# A minibinder against a Borreliella type ISP restriction/modification enzyme

The starting design was a 65-residue minibinder that laid two helices and a tail across a mostly helical surface of a Borreliella type ISP restriction/modification enzyme. The target sequence may represent just one domain.

Target: MLFLDKKFTAEEILGYIYAILYSNIYRDRFYEHLQIDFPKIIFVDNADIFVTLGKLGTDLINSHLVKVVPTININIGKCFSFLDETLKQNSIIEKVFYKEETNELYYNQTSRFINVSKEVYNYTIGSYQTLKSYLTYRKGREMPSKEVEHLEKVIKTIHYTIGIQKKIDSIISNLKEFNENFTLKSA

Starting design: MSSSELIRKLKDLFDDVVREEMEALKEFFGEEEAERFSRFLRSAMRNALSDISENADSIRLFRRR

The predicted pose of the binder on its target:
Amino acid sequence: MLFLDKKFTAEEILGYIYAILYSNIYRDRFYEHLQIDFPKIIFVDNADIFVTLGKLGTDLINSHLVKVVPTININIGKCFSFLDETLKQNSIIEKVFYKEETNELYYNQTSRFINVSKEVYNYTIGSYQTLKSYLTYRKGREMPSKEVEHLEKVIKTIHYTIGIQKKIDSIISNLKEFNENFTLKSA
Amino acid sequence: MSSSELIRKLKDLFDDVVREEMEALKEFFGEEEAERFSRFLRSAMRNALSDISENADSIRLFRRR
């Protein structure tokens, strides 16, 4: 039904558009078809759903711009070095290795980021894994504490982003406009 | 707010977001992939602005006609 009594701000509309563009359902369908069709934004016909998706999209914008570090479990992406009494922390990026059994992302034999889920490690933009590419391009360099803190923030941001994307996809997958054979039609 | 004011403000906000996101994407993936994704975002936004322009006064954001 039409909701003529509600006017949305530009910020709310942008949030909605951003949420749709970052939906994995939308991106899987439309990003693969860029060669054939122009992307379309499907607008829902429920005001509460529109506002909810818009708020999630605003959260994504703020996270992606690293303007606000999300308040989440401080141990997600925390960097630790395993040291015995005779070894110093190794700050050199030597080999990037993801240990799925323990959710740890190593960048040398003793240093790793903990609580890095498989989804976070596999997070990609285009064809590039964000975390793997970042570390691999810096192989042979030091990881000073400032760079460690930066990458801890990036891991937290990716973790939070995936959580938001799951909420967006959950909402979209229950909508008739998107649910029918996962087709983004103009109608 | 008028339809033209809404469209202008939305375009300005989107351009700012895309510009800043391009900087982040270039850091991780290089310029080629960032440019490709930027074109995707701009294309999708262009379509959205066209739809909004056609329906701005009625706020038919829940269903396209």
């Amino acid at each position: 039904m039409l909701f003529l009594d509600k006017k949305f701000t530009a910020e709310e509309i942008l949030g909605y558009i951003y949420a749709i563009l970052y939906s994995n359902i939308y991106r899987d369908r439309f990003y693969e078809h860029l060669q054939i069709d122009f992307p379309k934004i499907i607008f829902v016909d429920n005001a509460d759903i529109f506002v909810t998706l818009g708020k999630l999209g605003t959260d994504l914008i703020n996270s992606h711009l690293v303007k606000v570090v999300p308040t989440i479990n401080i141990n997600i992406g925390k960097c630790f070095s395993f040291l015995d009494e005779t070894l110093k922390q190794n700050s050199i990026i030597e080999k990037v290795f993801y240990k799925e059994e323990t959710n740890e992302l190593y960048y040398n034999q003793t240093s790793r980021f903990i609580n890095v889920s498989k989804e976070v490690y596999n997070y990609t933009i285009g064809s590039y894994q964000t975390l793997k590419s970042y570390l691999t391009y810096r192989k042979g360099r030091e990881m000073p504490s400032k760079e460690v803190e930066h990458l801890e923030k990036v891991i937290k941001t990716i973790h939070y982003t995936i959580g938001i994307q799951k909420k967006i996809d959950s909402i979209i997958s229950n909508l008739k406009e998107f649910n029918e054979n996962f087709t983004l039609k103009s109608a | 707010m008028s339809s033209s004011e809404l469209i202008r403000k939305l375009k300005d906000l989107f351009d700012d977001v895309v510009r800043e996101e391009m900087e982040a994407l270039k850091e991780f993936f290089g310029e080629e992939e960032a440019e490709r994704f930027s074109r995707f975002l701009r294309s999708a936004m262009r379509n959205a602005l066209s739809d909004i322009s056609e329906n701005a006064d009625s706020i038919r954001l829940f269903r396209r006609r």

Binder helix 1 began with L6, L10 and L13 against a patch around target A10, ran past target Y18 and L65, and ended near target Y128 and Y134. Helix 2 returned along target F30, L21 and I41, and the tail lay by target F43.

All structures and effects below came from computational prediction, and none was confirmed by experiment. Each variant was made from, and compared with, the best design up to that point, called the parent.

## The central faces of the two helices

Variant 1, E21Q, left computed binding about the same. Glutamine made the same hydrogen bonds to target Y18 and Y22 as glutamate had, suggesting that this helix 1 position did not need a negative charge. The starting design remained the parent.

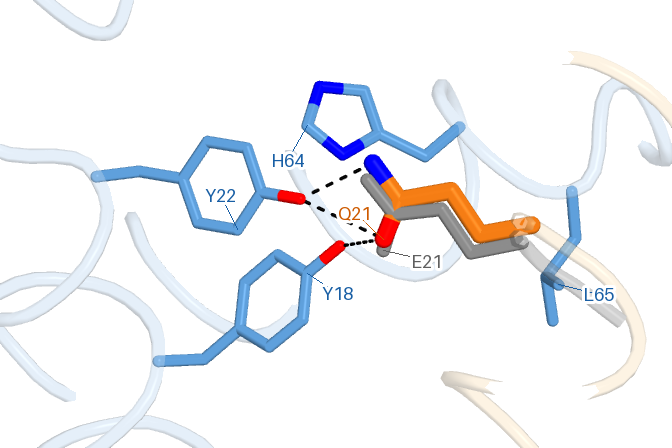
E21Q, with the old side chain in gray, the new one in orange, and target Y18, Y22, H64 and L65 in blue. Throughout, dashed lines are the polar contacts of just the one model drawn; the description keeps to bonds found in a majority of the models.

Variant 2 combined F14M, F40W and S58R, and computed binding went up. On helix 2, F40 had touched target Y26, F30 and Y31, whereas the larger tryptophan lay against target F38. On helix 1, methionine only grazed target L14, where phenylalanine had made firm contact. Position 58 had no lasting partner either way. The new aromatic pairing may have helped, but no mutation was tested alone. All three were carried forward.

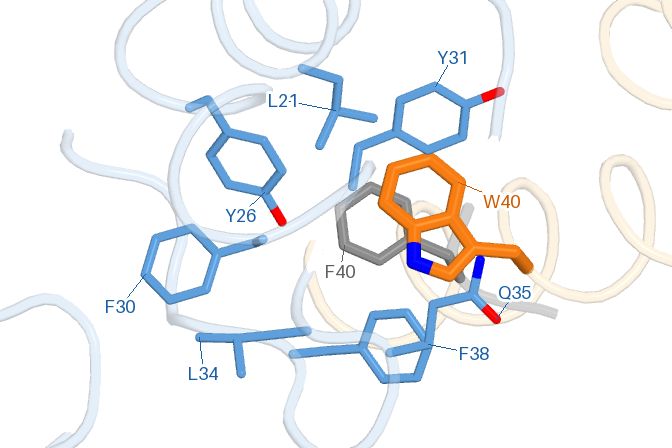
F40W among target residues including Y26, F30, Y31 and F38.

## The turn between the helices, and the tail

With F28Y, E33L and L61E in variant 3, computed binding went down. Binder F28 had nestled among target T130, Y134 and V154; tyrosine met target H150 instead, and the binder shifted, losing the hydrogen bonds from its E27 to target R138 and H150. Leucine at 33 still touched target Y128, but glutamate at 61 gave up target F43 and V44. Adding polarity at two largely nonpolar contacts was a plausible cause. The parent was kept.

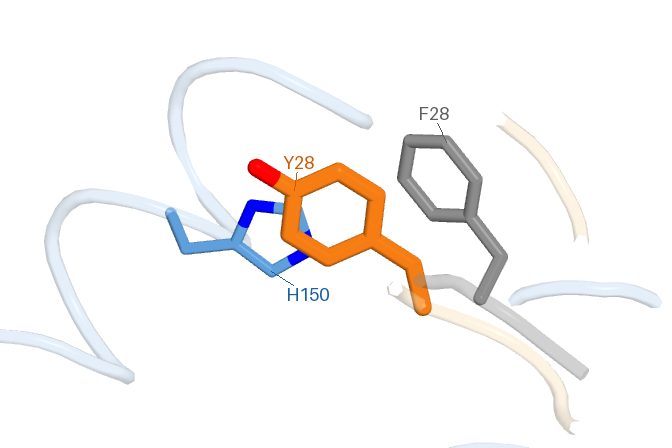
F28Y near target H150, with the old binder laid onto the new pose.

Variant 4 carried V17L, E27G and L61H, and computed binding held steady. Leucine at 17 added target L14 to its contacts with Y18 and I61. Glycine at 27 lost the hydrogen bond to target H150 but preserved the backbone one to R138. Histidine at 61 left target F43 and V44 and merely brushed L4. These changes may have been minor or may have cancelled out, and none was adopted.

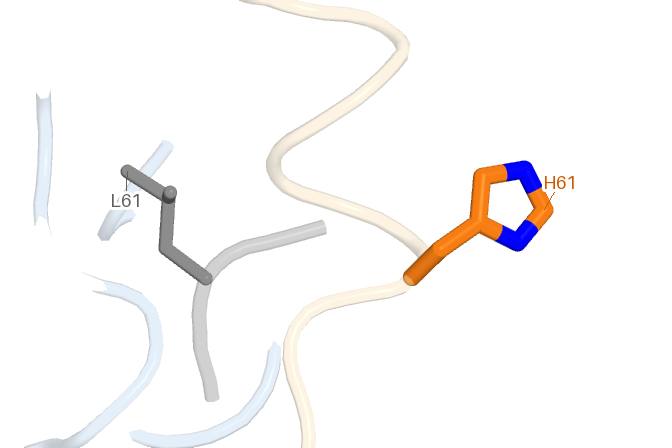
L61H, with the old binder laid onto the new pose and no target residue near enough to draw.

F29M alone, in variant 5, sent computed binding up. At the end of helix 1, phenylalanine had contacted target I125, Y128, T130 and S133, while methionine retained only I125 and Y128. Nearby, binder F37 gained target G126. A flexible side chain perhaps fitted this target loop more comfortably than a rigid ring, despite touching less of the target. This variant became the parent.

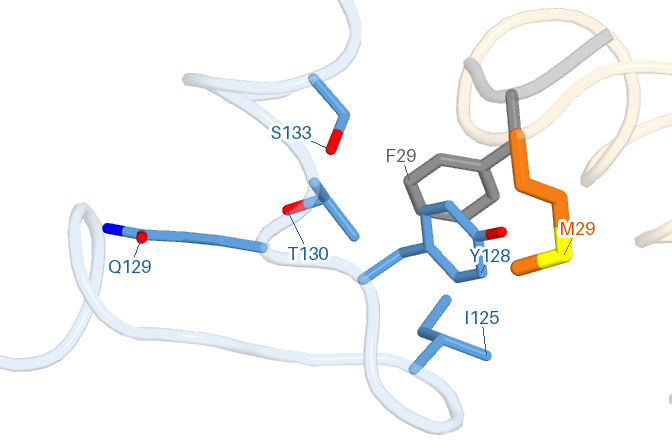
F29M beside target I125, Y128, Q129, T130 and S133.

Variant 6, I59L, made no real difference to computed binding and was not kept. Both isomers rested against target F43, so this tail contact seemed to tolerate either branching pattern.

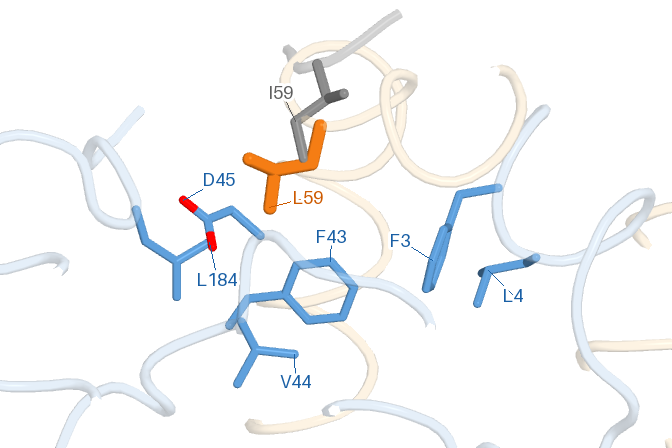
I59L with surrounding target residues, including F3, L4 and F43.

## Along helix 1 and across to helix 2

Variant 7 paired E21Y with I52V, and computed binding rose. Position 21 exchanged its hydrogen bonds to target Y18 and Y22 for contact with H64 and L65, surfaces that an aromatic ring can cover well. On helix 2, the smaller valine touched target F43 in place of Y16 and I17. Binder M45 also regained target L14 and Y18. Either mutation could have driven the gain, and both passed into the new parent.

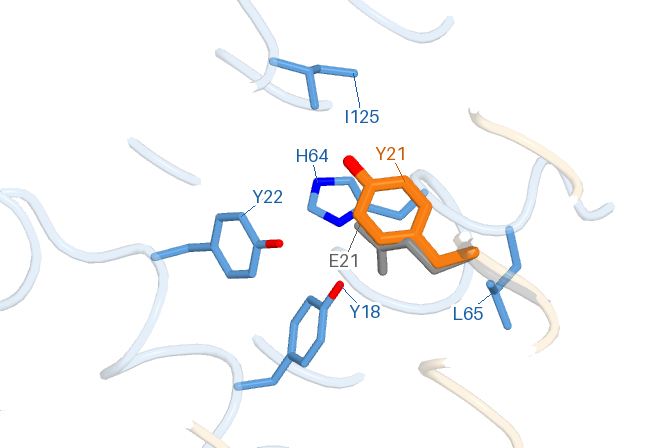
E21Y amid target Y18, Y22, H64, L65 and I125.

L13Q and I59L, together in variant 8, brought computed binding down. Binder L13 had covered target A10 and E11; glutamine hydrogen-bonded to E11 but let go of A10. Leucine at 59 kept target F43 and traded F3 for F50. Since I59L had been harmless in the previous parent, the loss of nonpolar contact at 13 was the likelier cause. Neither mutation was retained.

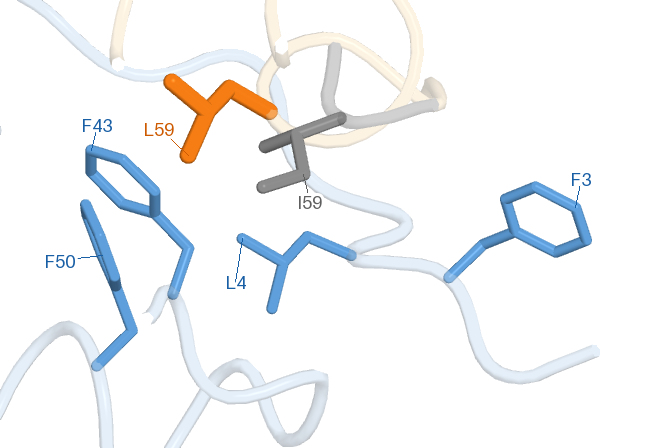
I59L next to target F3, L4, F43 and F50.

Variant 9 introduced L10I and Y21W, and computed binding went down sharply. Isoleucine at 10 held target A10 and I13 but no longer reached L14. Tryptophan at 21 kept target H64 and L65 and added I125 and a hydrogen bond to Y18, while binder W40 lost target F30. A beta-branched residue in the helix or an oversized ring may have disturbed the fit, though the contacts did not readily explain so large a drop. The parent stood.

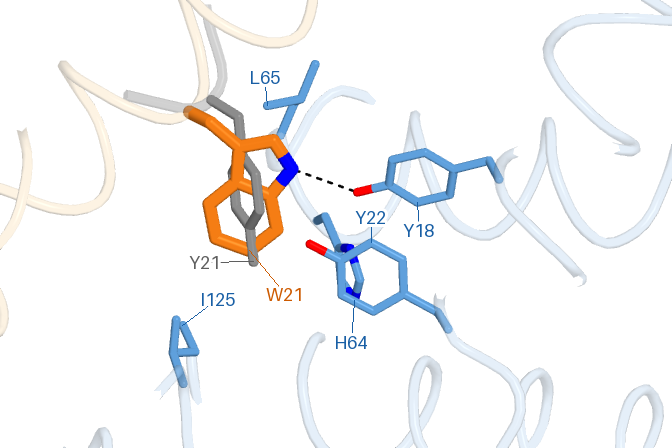
Y21W with target Y18, Y22, H64, L65 and I125.

In variant 10, V17L, F37W and D51L lowered computed binding. Binder D51 had formed a salt bridge with target K40 and a hydrogen bond to the backbone of I41, and leucine could make neither. Tryptophan at 37 kept target I125 and G126. Leucine at 17 reached target L14 and Y18 as well as I61, while neighbouring binder Y21 came away from target H64 and L65. Either the lost polar bonds or the displaced tyrosine could have been costly, and the variant was dropped.

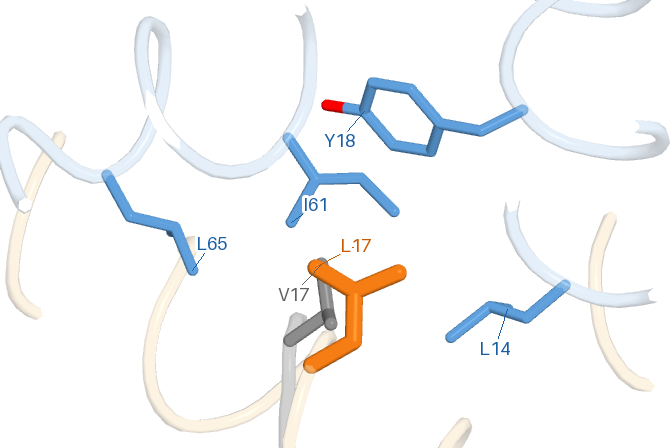
V17L facing target L14, Y18, I61 and L65.

## The edges of the interface

After E33A, R60G and L61I in variant 11, computed binding stayed about level. Alanine at 33 still touched target Y128. Tail positions 60 and 61, without stable partners in the parent, made only glancing contacts, glycine with target K7 and isoleucine with target F8 and I13. The replaced side chains appeared to contribute little, and the parent was unchanged.

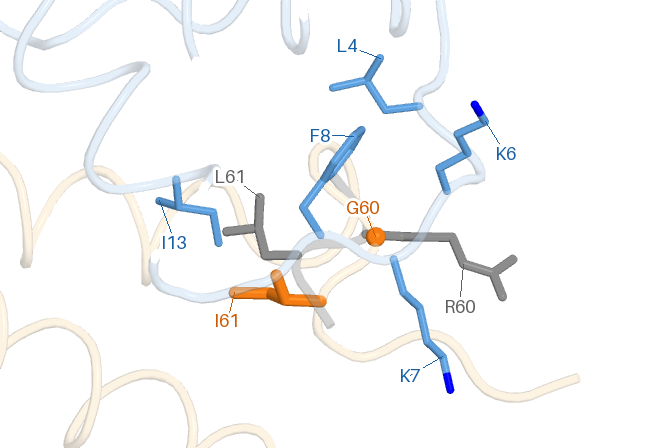
R60G and L61I near target L4, K6, K7, F8 and I13.

Variant 12, S43R, had no appreciable effect on computed binding. Arginine lay against target F38 as serine had and formed no salt bridge, so its length and charge apparently added nothing on this part of helix 2. Serine stayed.

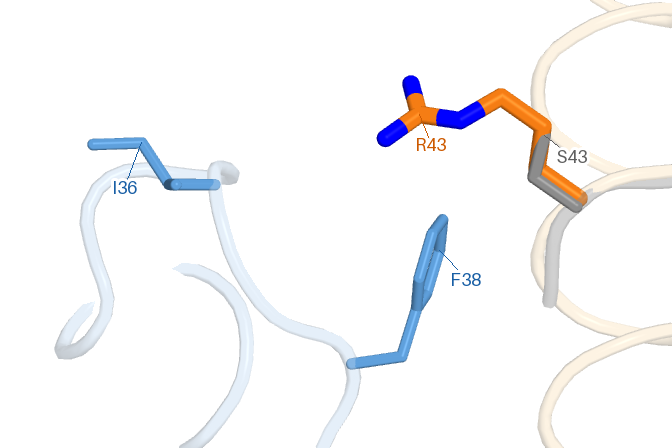
S43R beside target I36 and F38.

With A24V in variant 13, computed binding was essentially unchanged. On helix 1, alanine had skimmed target H64, and valine made fuller contact with L65. Elsewhere, binder D51 lost its salt bridge to target K40. There seemed to be room for the extra bulk but no net benefit, and the mutation was left behind.

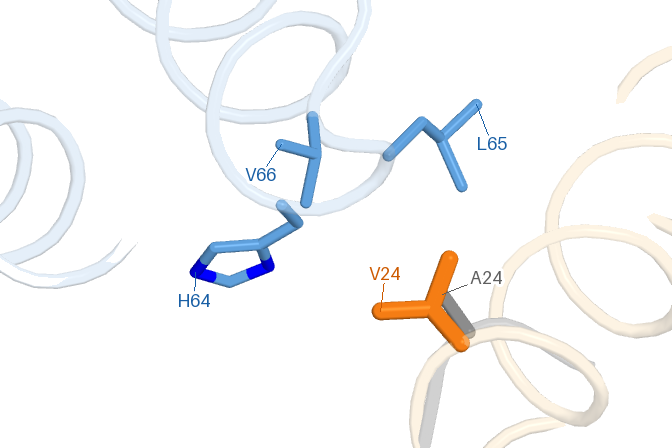
A24V alongside target H64, L65 and V66.

N55Y, in variant 14, left computed binding roughly where it was. Near the end of helix 2, tyrosine preserved the contact with target F43 and also reached L2, hydrogen-bonding to its backbone. Chain ends are often mobile, which might explain why engaging this one brought no gain. The parent was retained.

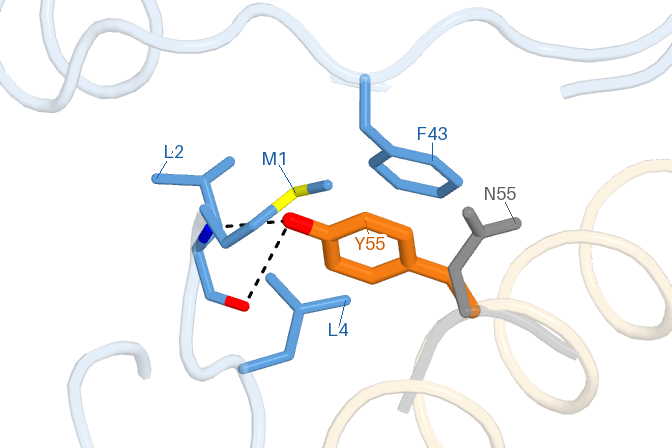
N55Y by target M1, L2, L4 and F43.

## The contact face of helix 1, with outlying positions

Variant 15 combined L10R, R58H and I59T, and computed binding fell steeply. Binder L10 had sat among target A10, I13 and L14, whereas arginine scarcely reached A10. Threonine at 59 lost target F3 and F43, and position 58 remained without a partner. The binder shifted, and its L6 and K9 also left target A10. Placing charged or polar groups on two hydrophobic patches probably unseated it, although their shares could not be separated. The variant was discarded.

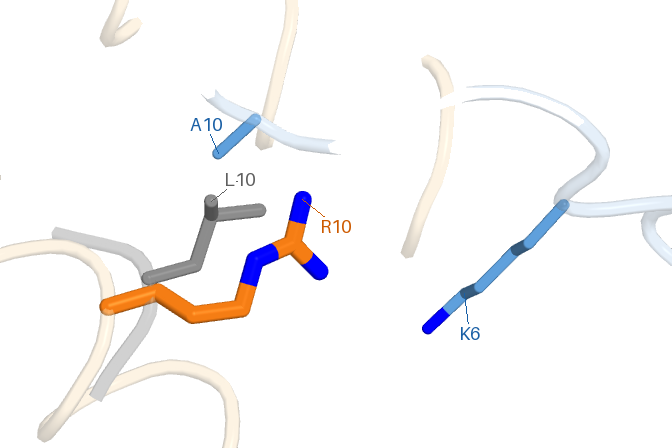
L10R near target K6 and A10, with the old binder laid onto the new pose.

For Y21Q, E27R and L61R in variant 16, computed binding went down. Glutamine at 21 hydrogen-bonded to target Y18 and kept L65 but lost H64. Arginine at 27 forfeited the hydrogen bonds to target R138 and H150 and only brushed Y134 and H150. Position 61 stayed unengaged. Losing the ring at 21, bringing a positive charge near target R138, or both could have accounted for the decline. None of these mutations was kept.

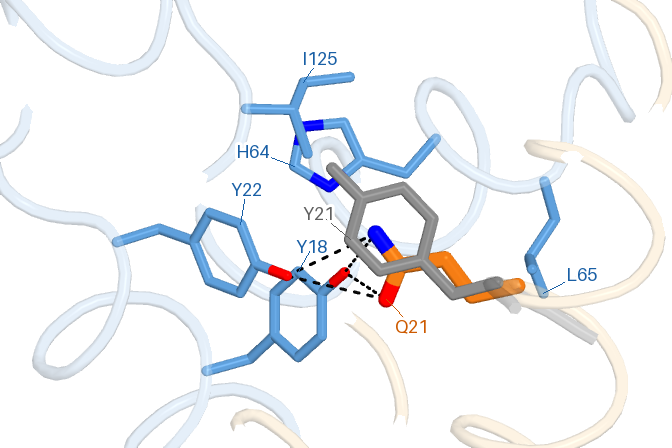
Y21Q among target Y18, Y22, H64, L65 and I125.

Variant 17 joined L13Q to S43R, and computed binding dropped. Glutamine at 13 again gained a hydrogen bond to target E11 while losing A10, and arginine at 43 stayed on target F38. Binder A44 and M45 lost target L21 and L14, respectively. Because S43R alone had been neutral in this same parent, the result pointed to L13Q, in agreement with variant 8. The parent was not replaced.

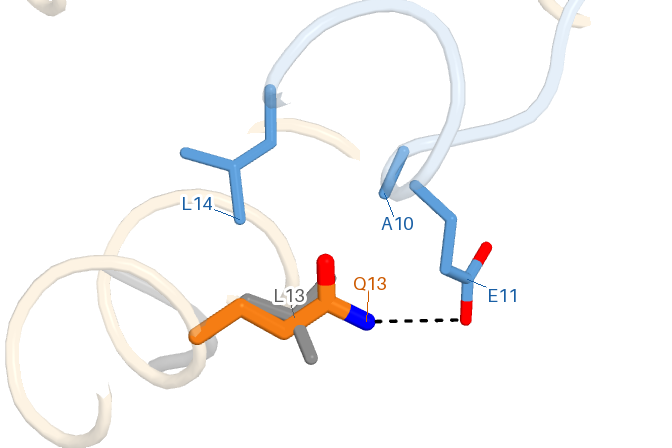
L13Q against target A10, E11 and L14.

## The whole interface

The best design overall was variant 7, which carried F14M, E21Y, F29M, F40W, I52V and S58R. Its computed binding was far above that of the starting design, and its interface was predicted with confidence.

Final design: MSSSELIRKLKDLMDDVVREYMEALKEFMGEEEAERFSRWLRSAMRNALSDVSENADRIRLFRRR

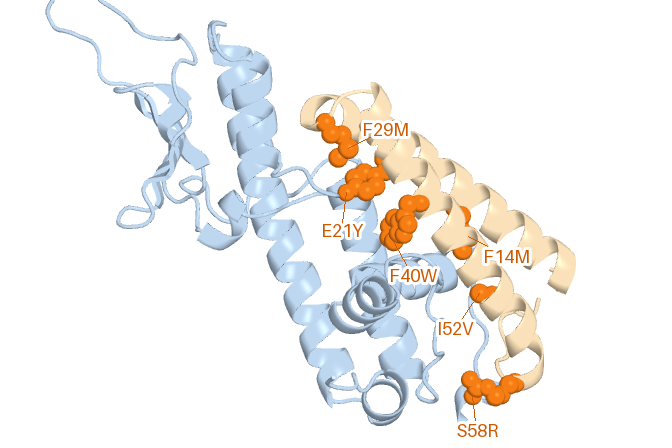
The final complex, with the target in pale blue, the binder in pale orange, and side chains that differ from the start as orange spheres.

On helix 1, the predictions favored leucines at binder positions 10 and 13, covering the patch around target A10. At the far end, they preferred flexible M29 to phenylalanine against target I125 and Y128, the only gain traced to a single mutation. They also favored designs with Y21 against target H64 and L65, and F28 among target T130, Y134 and V154, though that evidence came from combined mutations.

On helix 2 and the tail, the favored designs placed aromatic W40 by target F30 and F38, acidic D51 at target K40, and aliphatic V52 and I59 on target F43, again with support from combinations. Binder positions 24, 33, 43, 55, 60 and 61 tolerated substitutions without gaining from them.

The predictions argued against polar or charged side chains on the hydrophobic patches, most clearly at binder position 13 and probably at 10 and 59, and against pairing isoleucine at 10 with tryptophan at 21. Above all, they favored nonpolar side chains that fitted the surface, since extra bulk or an added hydrogen bond was often not enough to raise computed binding.